User: How does this nanobody sit on its target, the gliding motility-associated C-terminal domain-containing protein from Chitinophagaceae?

Target: MIRVIGITLVLLASLVYKSSAQEAKMNANQTQVKQRNIMIPNAFTPNGDGVNDVFKLINVSGEQLLELKIFNRWGTIVYSSTDAGEGWDGRYKNAEQPVGVYGYGIRIKYNDGVIETYRGTITLIR

Starting nanobody: QVQLQESGGGLVQAGGSLRLSCAASGSDFITLFMGWYRQAPGKEREQVAGIIFSGITDYADSVKGRFTISRDNDTVYLQMNSLKPEDTAVYYCAALALDKDGGGRFYEYWGQGTQVTVSS

Modelled complex:
């Protein structure tokens, strides 16, 4: 009842407002192909040579990074960010972290409003 | 809200074996890491073994070759062989999980601990 009343009132209250503006928004959304092109790397080389020195998301284009956390084999979070333009340089508390495999958890809000959660591993190589 | 339930502790003679279990349960979560920690009386809690969701493991030097961590979905096991009196401690299960119901944030969870006593 409450959920139905809430939805119905919004739809009824916005029917006149939405006849033109909402149809334009919905048509614009349908004509924009929503693609999931973000790539999450599986390795990086934070050795200062200017190549793959940070771990970061690739091909971010309007998507929102809600949460990125990187953890070591003991479950310690060694990096956390909500800024997709940033990357992890392999340091934690001013110390270079050991080579090897690290885990990550990532939450991304895509342009269609869908939130996806990813987990994976990254290999730190020097 | 993830809950960790430990089992398998007890009293064993030196040289014996025990298998600990820890089941993670709750609504709508993703486990990223699970591990075992231990604390002997008067000592700091120390890492024993860890496993990430991909199956990659690590061990404290003091248990390497004697203990094996393994995982089946959201349950983690610690097979403890060739037990020594110095392995006597309360063993704690820990997990790092993404809790989809709590706004999708990362949380660290701990079990209540299970006593392992190795008699000489």
């Amino acid at each position: 009842m409450i959920r139905v009343i809430g939805i119905t009132l919004v739809l009824l209250a916005s029917l006149v407002y939405k006849s033109s503006a909402q149809e334009a928004k919905m048509n614009a959304n349908q004509t924009q192909v929503k693609q999931r092109n973000i790539m999450i790397p599986n390795a990086f080389t934070p050795n200062g040579d200017g190549v793959n020195d940070v771990f970061k998301l690739i091909n971010v284009s309007g998507e929102q990074l809600l949460e990125l956390k990187i953890f070591n084999r003991w479950g310690t979070i060694v990096y956390s960010s909500t800024d997709a333009g940033e990357g992890w340089d392999g340091r934690y508390k001013n110390a270079e972290q050991p080579v090897g495999v690290y885990g990550y958890g990532i939450r991304i809000k895509y342009n269609d409003g869908v939130i996806e959660t990813y987990r994976g591993t990254i290999t730190l190589i020097r | 809200q993830v809950q960790l339930q430990e089992s398998g502790g007890g009293l064993v003679q030196a040289g014996g074996s025990l298998r600990l279990s820890c089941a993670a349960s709750g609504s709508d979560f993703i486990t990223l890491f699970m591990g075992w920690y231990r604390q002997a009386p008067g000592k700091e809690r120390e890492q024993v073994a860890g496993i990430i969701f991909s199956g990659i493991t690590d061990y404290a030097d003091s248990v390497k070759g004697r203990f094996t961590i393994s995982r089946d979905n959201d349950t983690v096991y610690l097979q403890m062989n060739s037990l020594k009196p110095e392995d006597t401690a309360v063993y704690y299960c820990a997990a790092l999980a993404l809790d989809k119901d709590g706004g999708g944030r990362f949380y660290e969870y701990w079990g209540q601990g299970t006593q392992v006593t190795v008699s000489s």

Reply: CDR1 and CDR2 gather around the target's Phe71, Arg119 and Arg73–Gly75 loop, where framework residues also meet Trp74. CDR3 reaches across the target's strands to Glu67, Lys69, Arg107 and Thr117. Numbering is sequential along each chain, not an antibody scheme. All structures and binding effects here are computed, not measured.

User: What happens with Ile30Asn and Leu32Ser in the binder's CDR1?

Reply: This candidate ranks far lower, with no reliable binding pose. In the starting design, Ile30 rests on the target's Thr117 and Arg119, and Leu32 on Phe71 and Arg119. Polar replacements probably weaken this hydrophobic cover, though neither can be blamed individually.

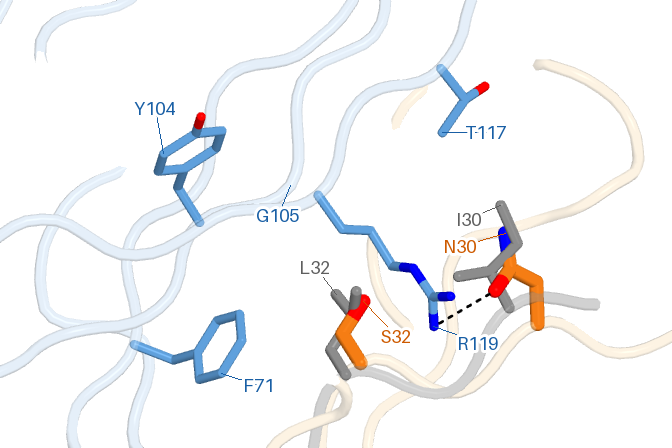
Ile30Asn and Leu32Ser near target Phe71, Thr117 and Arg119, with old side chains gray, new ones orange and target residues blue. In every panel, a dashed line is a polar contact in that particular model; a bond that most other predictions lack is treated as absent in the text.

User: What about Leu98Ile in CDR3?

Reply: It is predicted to be tolerated, ranking about level. Isoleucine keeps leucine's contact with the target's Thr117 but loses Arg107, suggesting that contact is dispensable. The starting design remains the current lead.

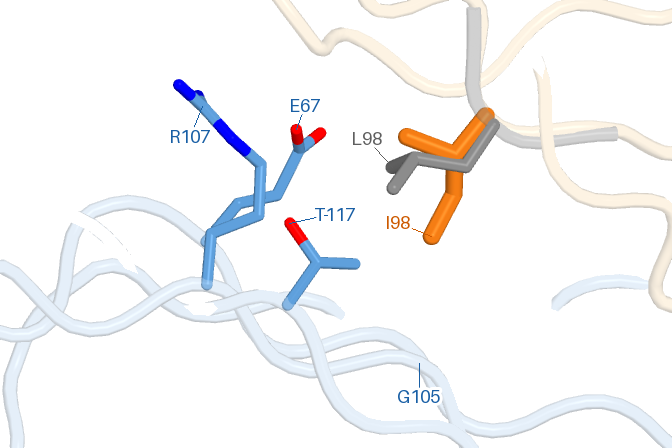
Leu98Ile beside target Arg107 and Thr117.

User: And Ile30Ala with Gly104Lys in CDR3?

Reply: Predicted affinity falls. Alanine still touches the target's Arg119 but misses Thr117. The binder's Gly104 makes a backbone hydrogen bond to target Arg107, whereas lysine finds no stable contact. Lost packing or a positive charge near arginine could each contribute.

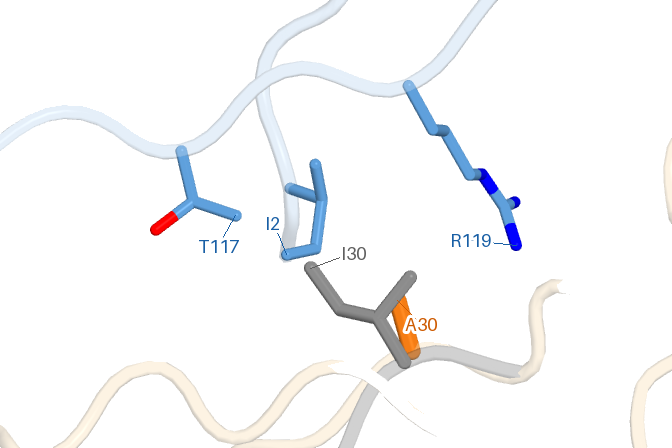
Ile30Ala beside target Thr117 and Arg119.

User: How does Phe33His in CDR1 fare?

Reply: It ranks worse. Phenylalanine lies against the target's Phe71, Arg73, Trp74 and Gly75. Histidine trades the Arg73 packing for hydrogen bonds to the backbone of Arg73 and Gly75. Elsewhere, binder Ile52 gains Arg73 and Ile30 loses Thr117. The new bonds apparently cannot make up for a smaller, more polar ring.

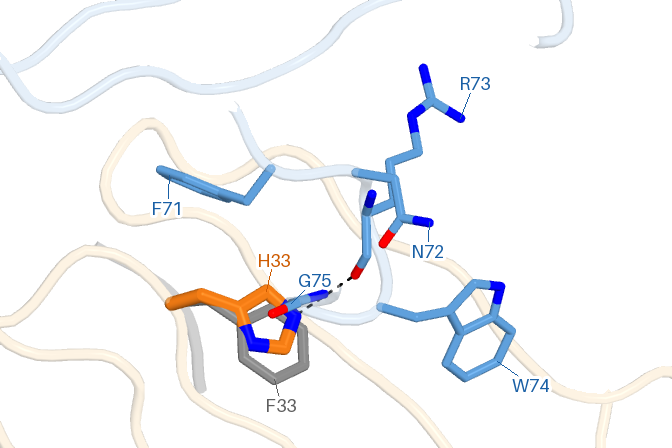
Phe33His with target Phe71, Arg73, Trp74 and Gly75.

User: And Phe33Thr at the same position?

Reply: This change is predicted to be severely damaging, and no dependable pose emerges. Threonine has no ring to lay between the target's Phe71 and Trp74. Together with the histidine result, this suggests the site prefers a large hydrophobic ring.

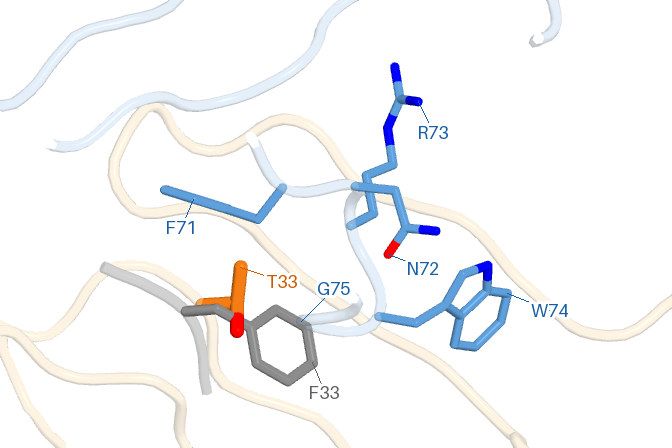
Phe33Thr with target Phe71, Arg73, Trp74 and Gly75.

User: What do Ile56Ala in CDR2 and Leu98Pro do together?

Reply: The candidate ranks lower. Ala56 keeps the target's Arg73 but loses Val101, while Pro98 lets go of Arg107 and Thr117. Binder Ile30 also loses Thr117, although Phe106 picks it up and Ile52 gains Arg73. Proline may distort CDR3, but the two effects cannot be separated.

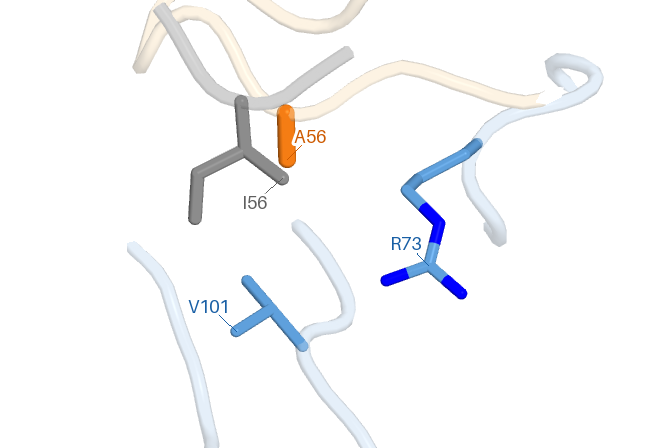
Ile56Ala beside target Arg73 and Val101.

User: How about Leu32Phe with Ile56Thr?

Reply: Predicted affinity is essentially unchanged, so the current lead stays. Phe32 retains the target's Phe71 and Arg119 and extends to its Tyr104 and Gly105. Thr56 holds Arg73 but loses Val101. A gain may offset a loss, or both changes may matter little.

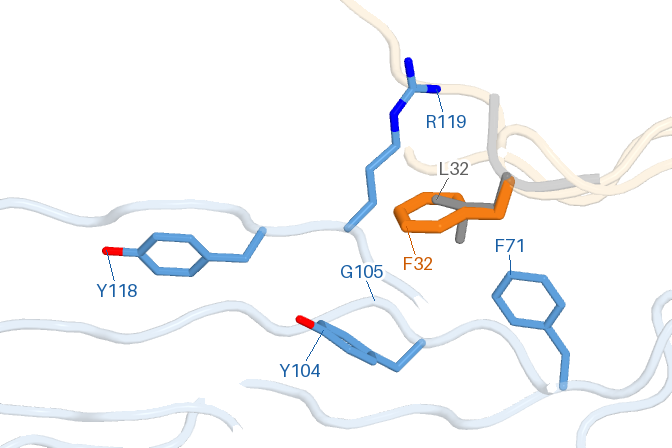
Leu32Phe among target Phe71, Tyr104, Gly105 and Arg119.

User: What does Tyr59His in CDR2 do?

Reply: It ranks about the same and is not kept. Either ring only grazes the target's Trp74, so there is probably little to gain or lose.

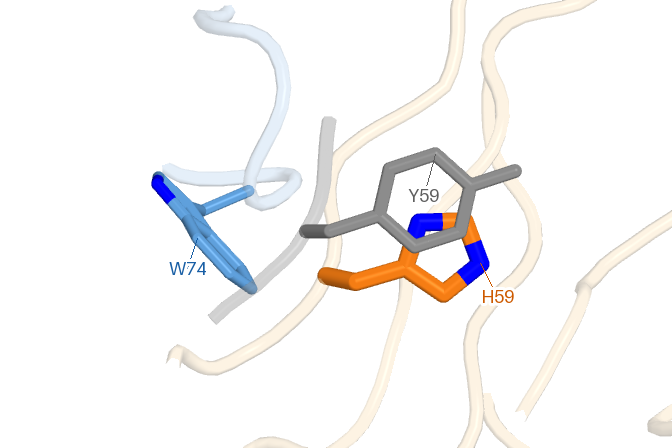
Tyr59His near target Trp74.

User: And Gly50Arg in CDR2 with Gly103Asp in CDR3?

Reply: Predicted affinity falls sharply, leaving no trustworthy pose. The binder's Gly50 sits at the fringe of target Arg73 and Trp74, where arginine could add crowding and charge repulsion. Its Gly103 hydrogen-bonds through the backbone to target Arg107, and aspartate might disturb that geometry despite its complementary charge. Either change could be responsible.

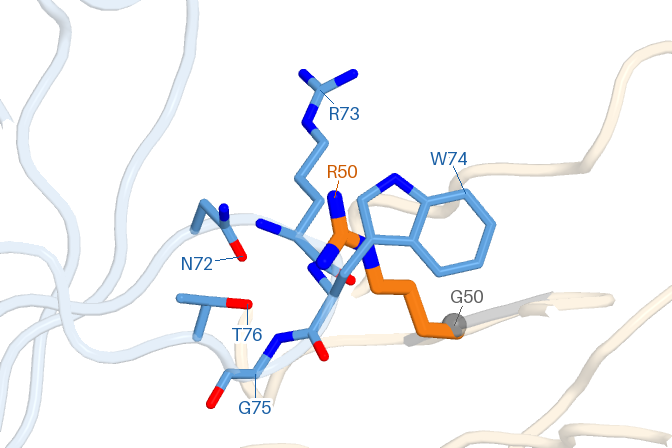
Gly50Arg, overlaid on the earlier design's pose, near target Arg73 and Trp74.

User: What about Ile56Val?

Reply: It is predicted to be tolerated, with no real shift in rank, and the current lead stands. Valine is shorter but still branched and hydrophobic, and keeps the target's Arg73 and Val101. Binder Leu98 loses Arg107 at no evident cost.

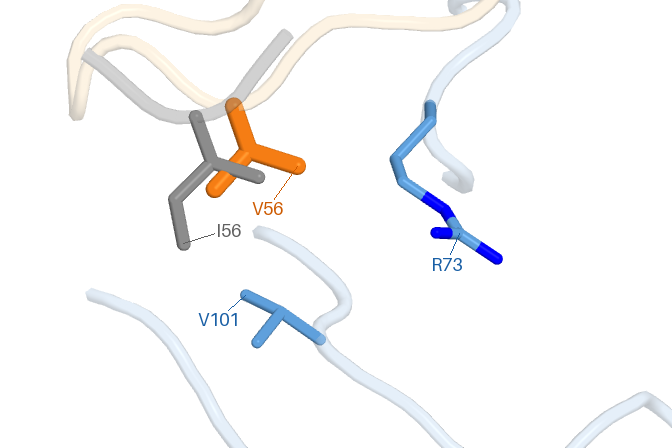
Ile56Val beside target Arg73 and Val101.

User: How do Gly50Gln and Asp58Glu in CDR2 fare?

Reply: They rank far worse, and the model cannot place the binder with confidence. In the current lead, Asp58 lies against the target's Arg73 and Trp74, which Gly50 just brushes. Both replacements add bulk, so crowding is plausible, although position 50 has again been changed only alongside another.

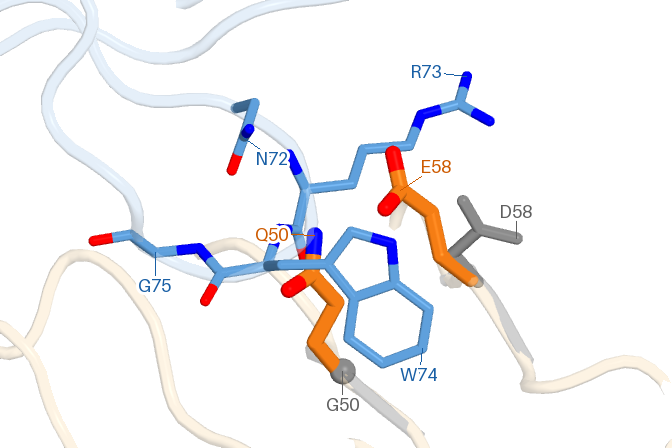
Gly50Gln and Asp58Glu, overlaid on the earlier design's pose, near target Arg73 and Trp74.

User: And Leu32Phe with Phe53Arg in CDR2?

Reply: The pair is predicted to be highly damaging, with no convincing pose. Phe53 normally covers the target's Phe71, Arg119 and Gly120, next to Leu32. Since Phe32 is tolerated alongside Thr56, Arg53 is the likelier cause: it removes an aromatic ring and brings positive charge toward Arg119.

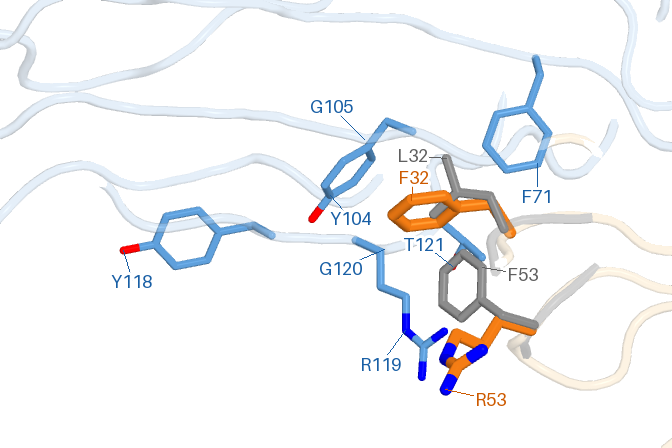
Leu32Phe and Phe53Arg, overlaid on the earlier design's pose, near target Phe71, Arg119 and Gly120.

User: What happens with Ile52Met and Asp58Gly in CDR2?

Reply: This candidate ranks higher and becomes the current lead. Ile52 contacts only the target's Phe71, while the longer, flexible methionine also reaches Arg73 and Tyr102. Gly58 gives up most of aspartate's contact with Arg73 and Trp74.

Nearby, the binder's Thr57 backbone gains a hydrogen bond to Arg73, Gln47 replaces Tyr37 in bonding to the Trp74 backbone, and Phe33 loses Arg73. The target loop may be settling into a better fit, but neither change can take the credit alone.

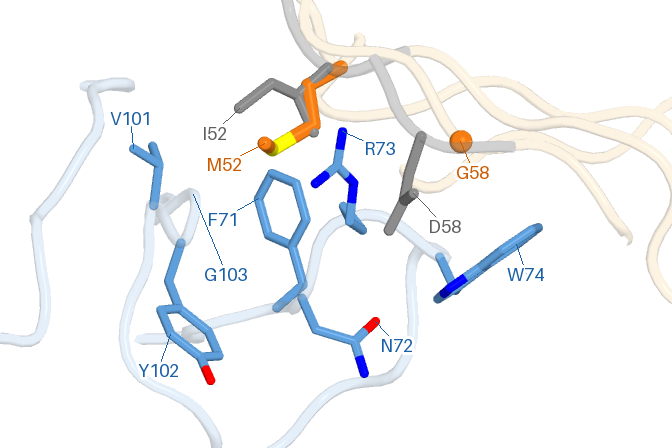
Ile52Met and Asp58Gly with target Phe71, Arg73, Trp74 and Tyr102.

User: What does Phe106Ile in CDR3 do to that design?

Reply: Predicted affinity rises, and the change is carried forward. Like phenylalanine, isoleucine lies against the target's Glu67, Lys69 and Gly105, with a backbone hydrogen bond to Glu67, so its own contacts don't explain the gain.

The smaller side chain may let CDR3 resettle: binder Arg105 forms a salt bridge with Glu67 and Leu96 reaches target Gly75, though binder Gly104 loses its bond to Arg107. The bond to the Trp74 backbone returns from Gln47 to Tyr37.

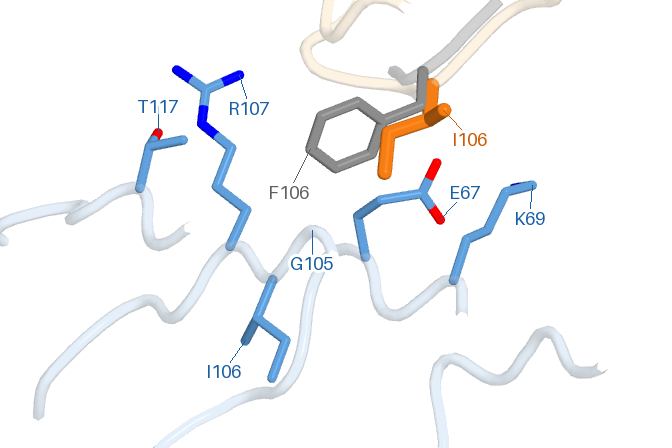
Phe106Ile beside target Glu67, Lys69 and Gly105.

User: And Gly58Pro?

Reply: It is predicted to be advantageous, giving a new current lead. Where glycine hardly meets the target's Arg73 and Trp74, proline's compact ring nestles against both and may also stiffen the backbone. Binder Ile56 gains Arg73 and Lys100 gains Thr117, while Leu32 loses target Gly105, Phe33 loses Phe71 and Met52 loses Tyr102.

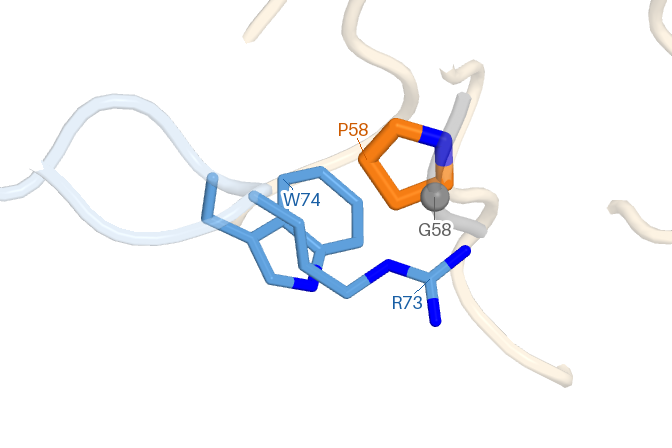
Gly58Pro beside target Arg73 and Trp74.

User: Which design ranks best overall?

Reply: The one carrying Ile52Met, Asp58Pro (by way of glycine) and Phe106Ile. It ranks far higher than the start, and its interface is modelled with confidence.

Final nanobody: QVQLQESGGGLVQAGGSLRLSCAASGSDFITLFMGWYRQAPGKEREQVAGIMFSGITPYADSVKGRFTISRDNDTVYLQMNSLKPEDTAVYYCAALALDKDGGGRIYEYWGQGTQVTVSS

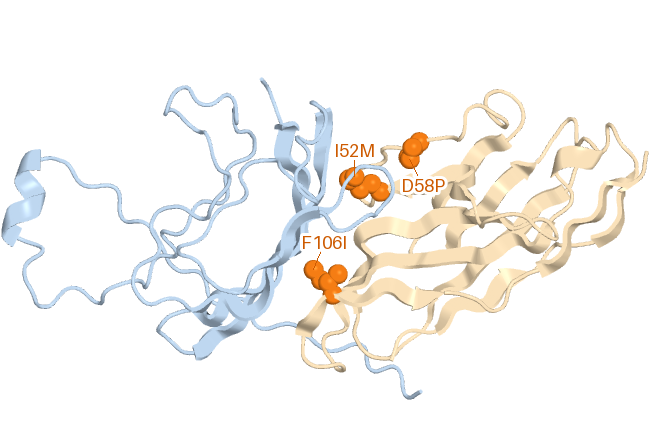
The final complex, with the target pale blue, the binder pale orange and side chains that differ from the start as orange spheres.

User: So what does this target want from a binder?

Reply: The predictions favor hydrophobic cover over the target's Phe71, Thr117 and Arg119, supplied by binder Ile30, Leu32, Met52, Phe53 and Leu96. At the target's Arg73–Gly75 loop, they favor phenylalanine at binder position 33 and compact proline at 58, with Tyr37 bonding to the Trp74 backbone. Near target Glu67, they prefer isoleucine to phenylalanine at 106, beside the binder's Arg105 salt bridge. Conservative changes at binder positions 56, 59 and 98 make little difference.

The clearest thing to avoid is a smaller, more polar side chain at 33. Paired changes also argue, less certainly, against polar or small residues at 30 and 32, arginine at 53, bulk at 50, proline at 98 and replacing the binder's Gly103 or Gly104.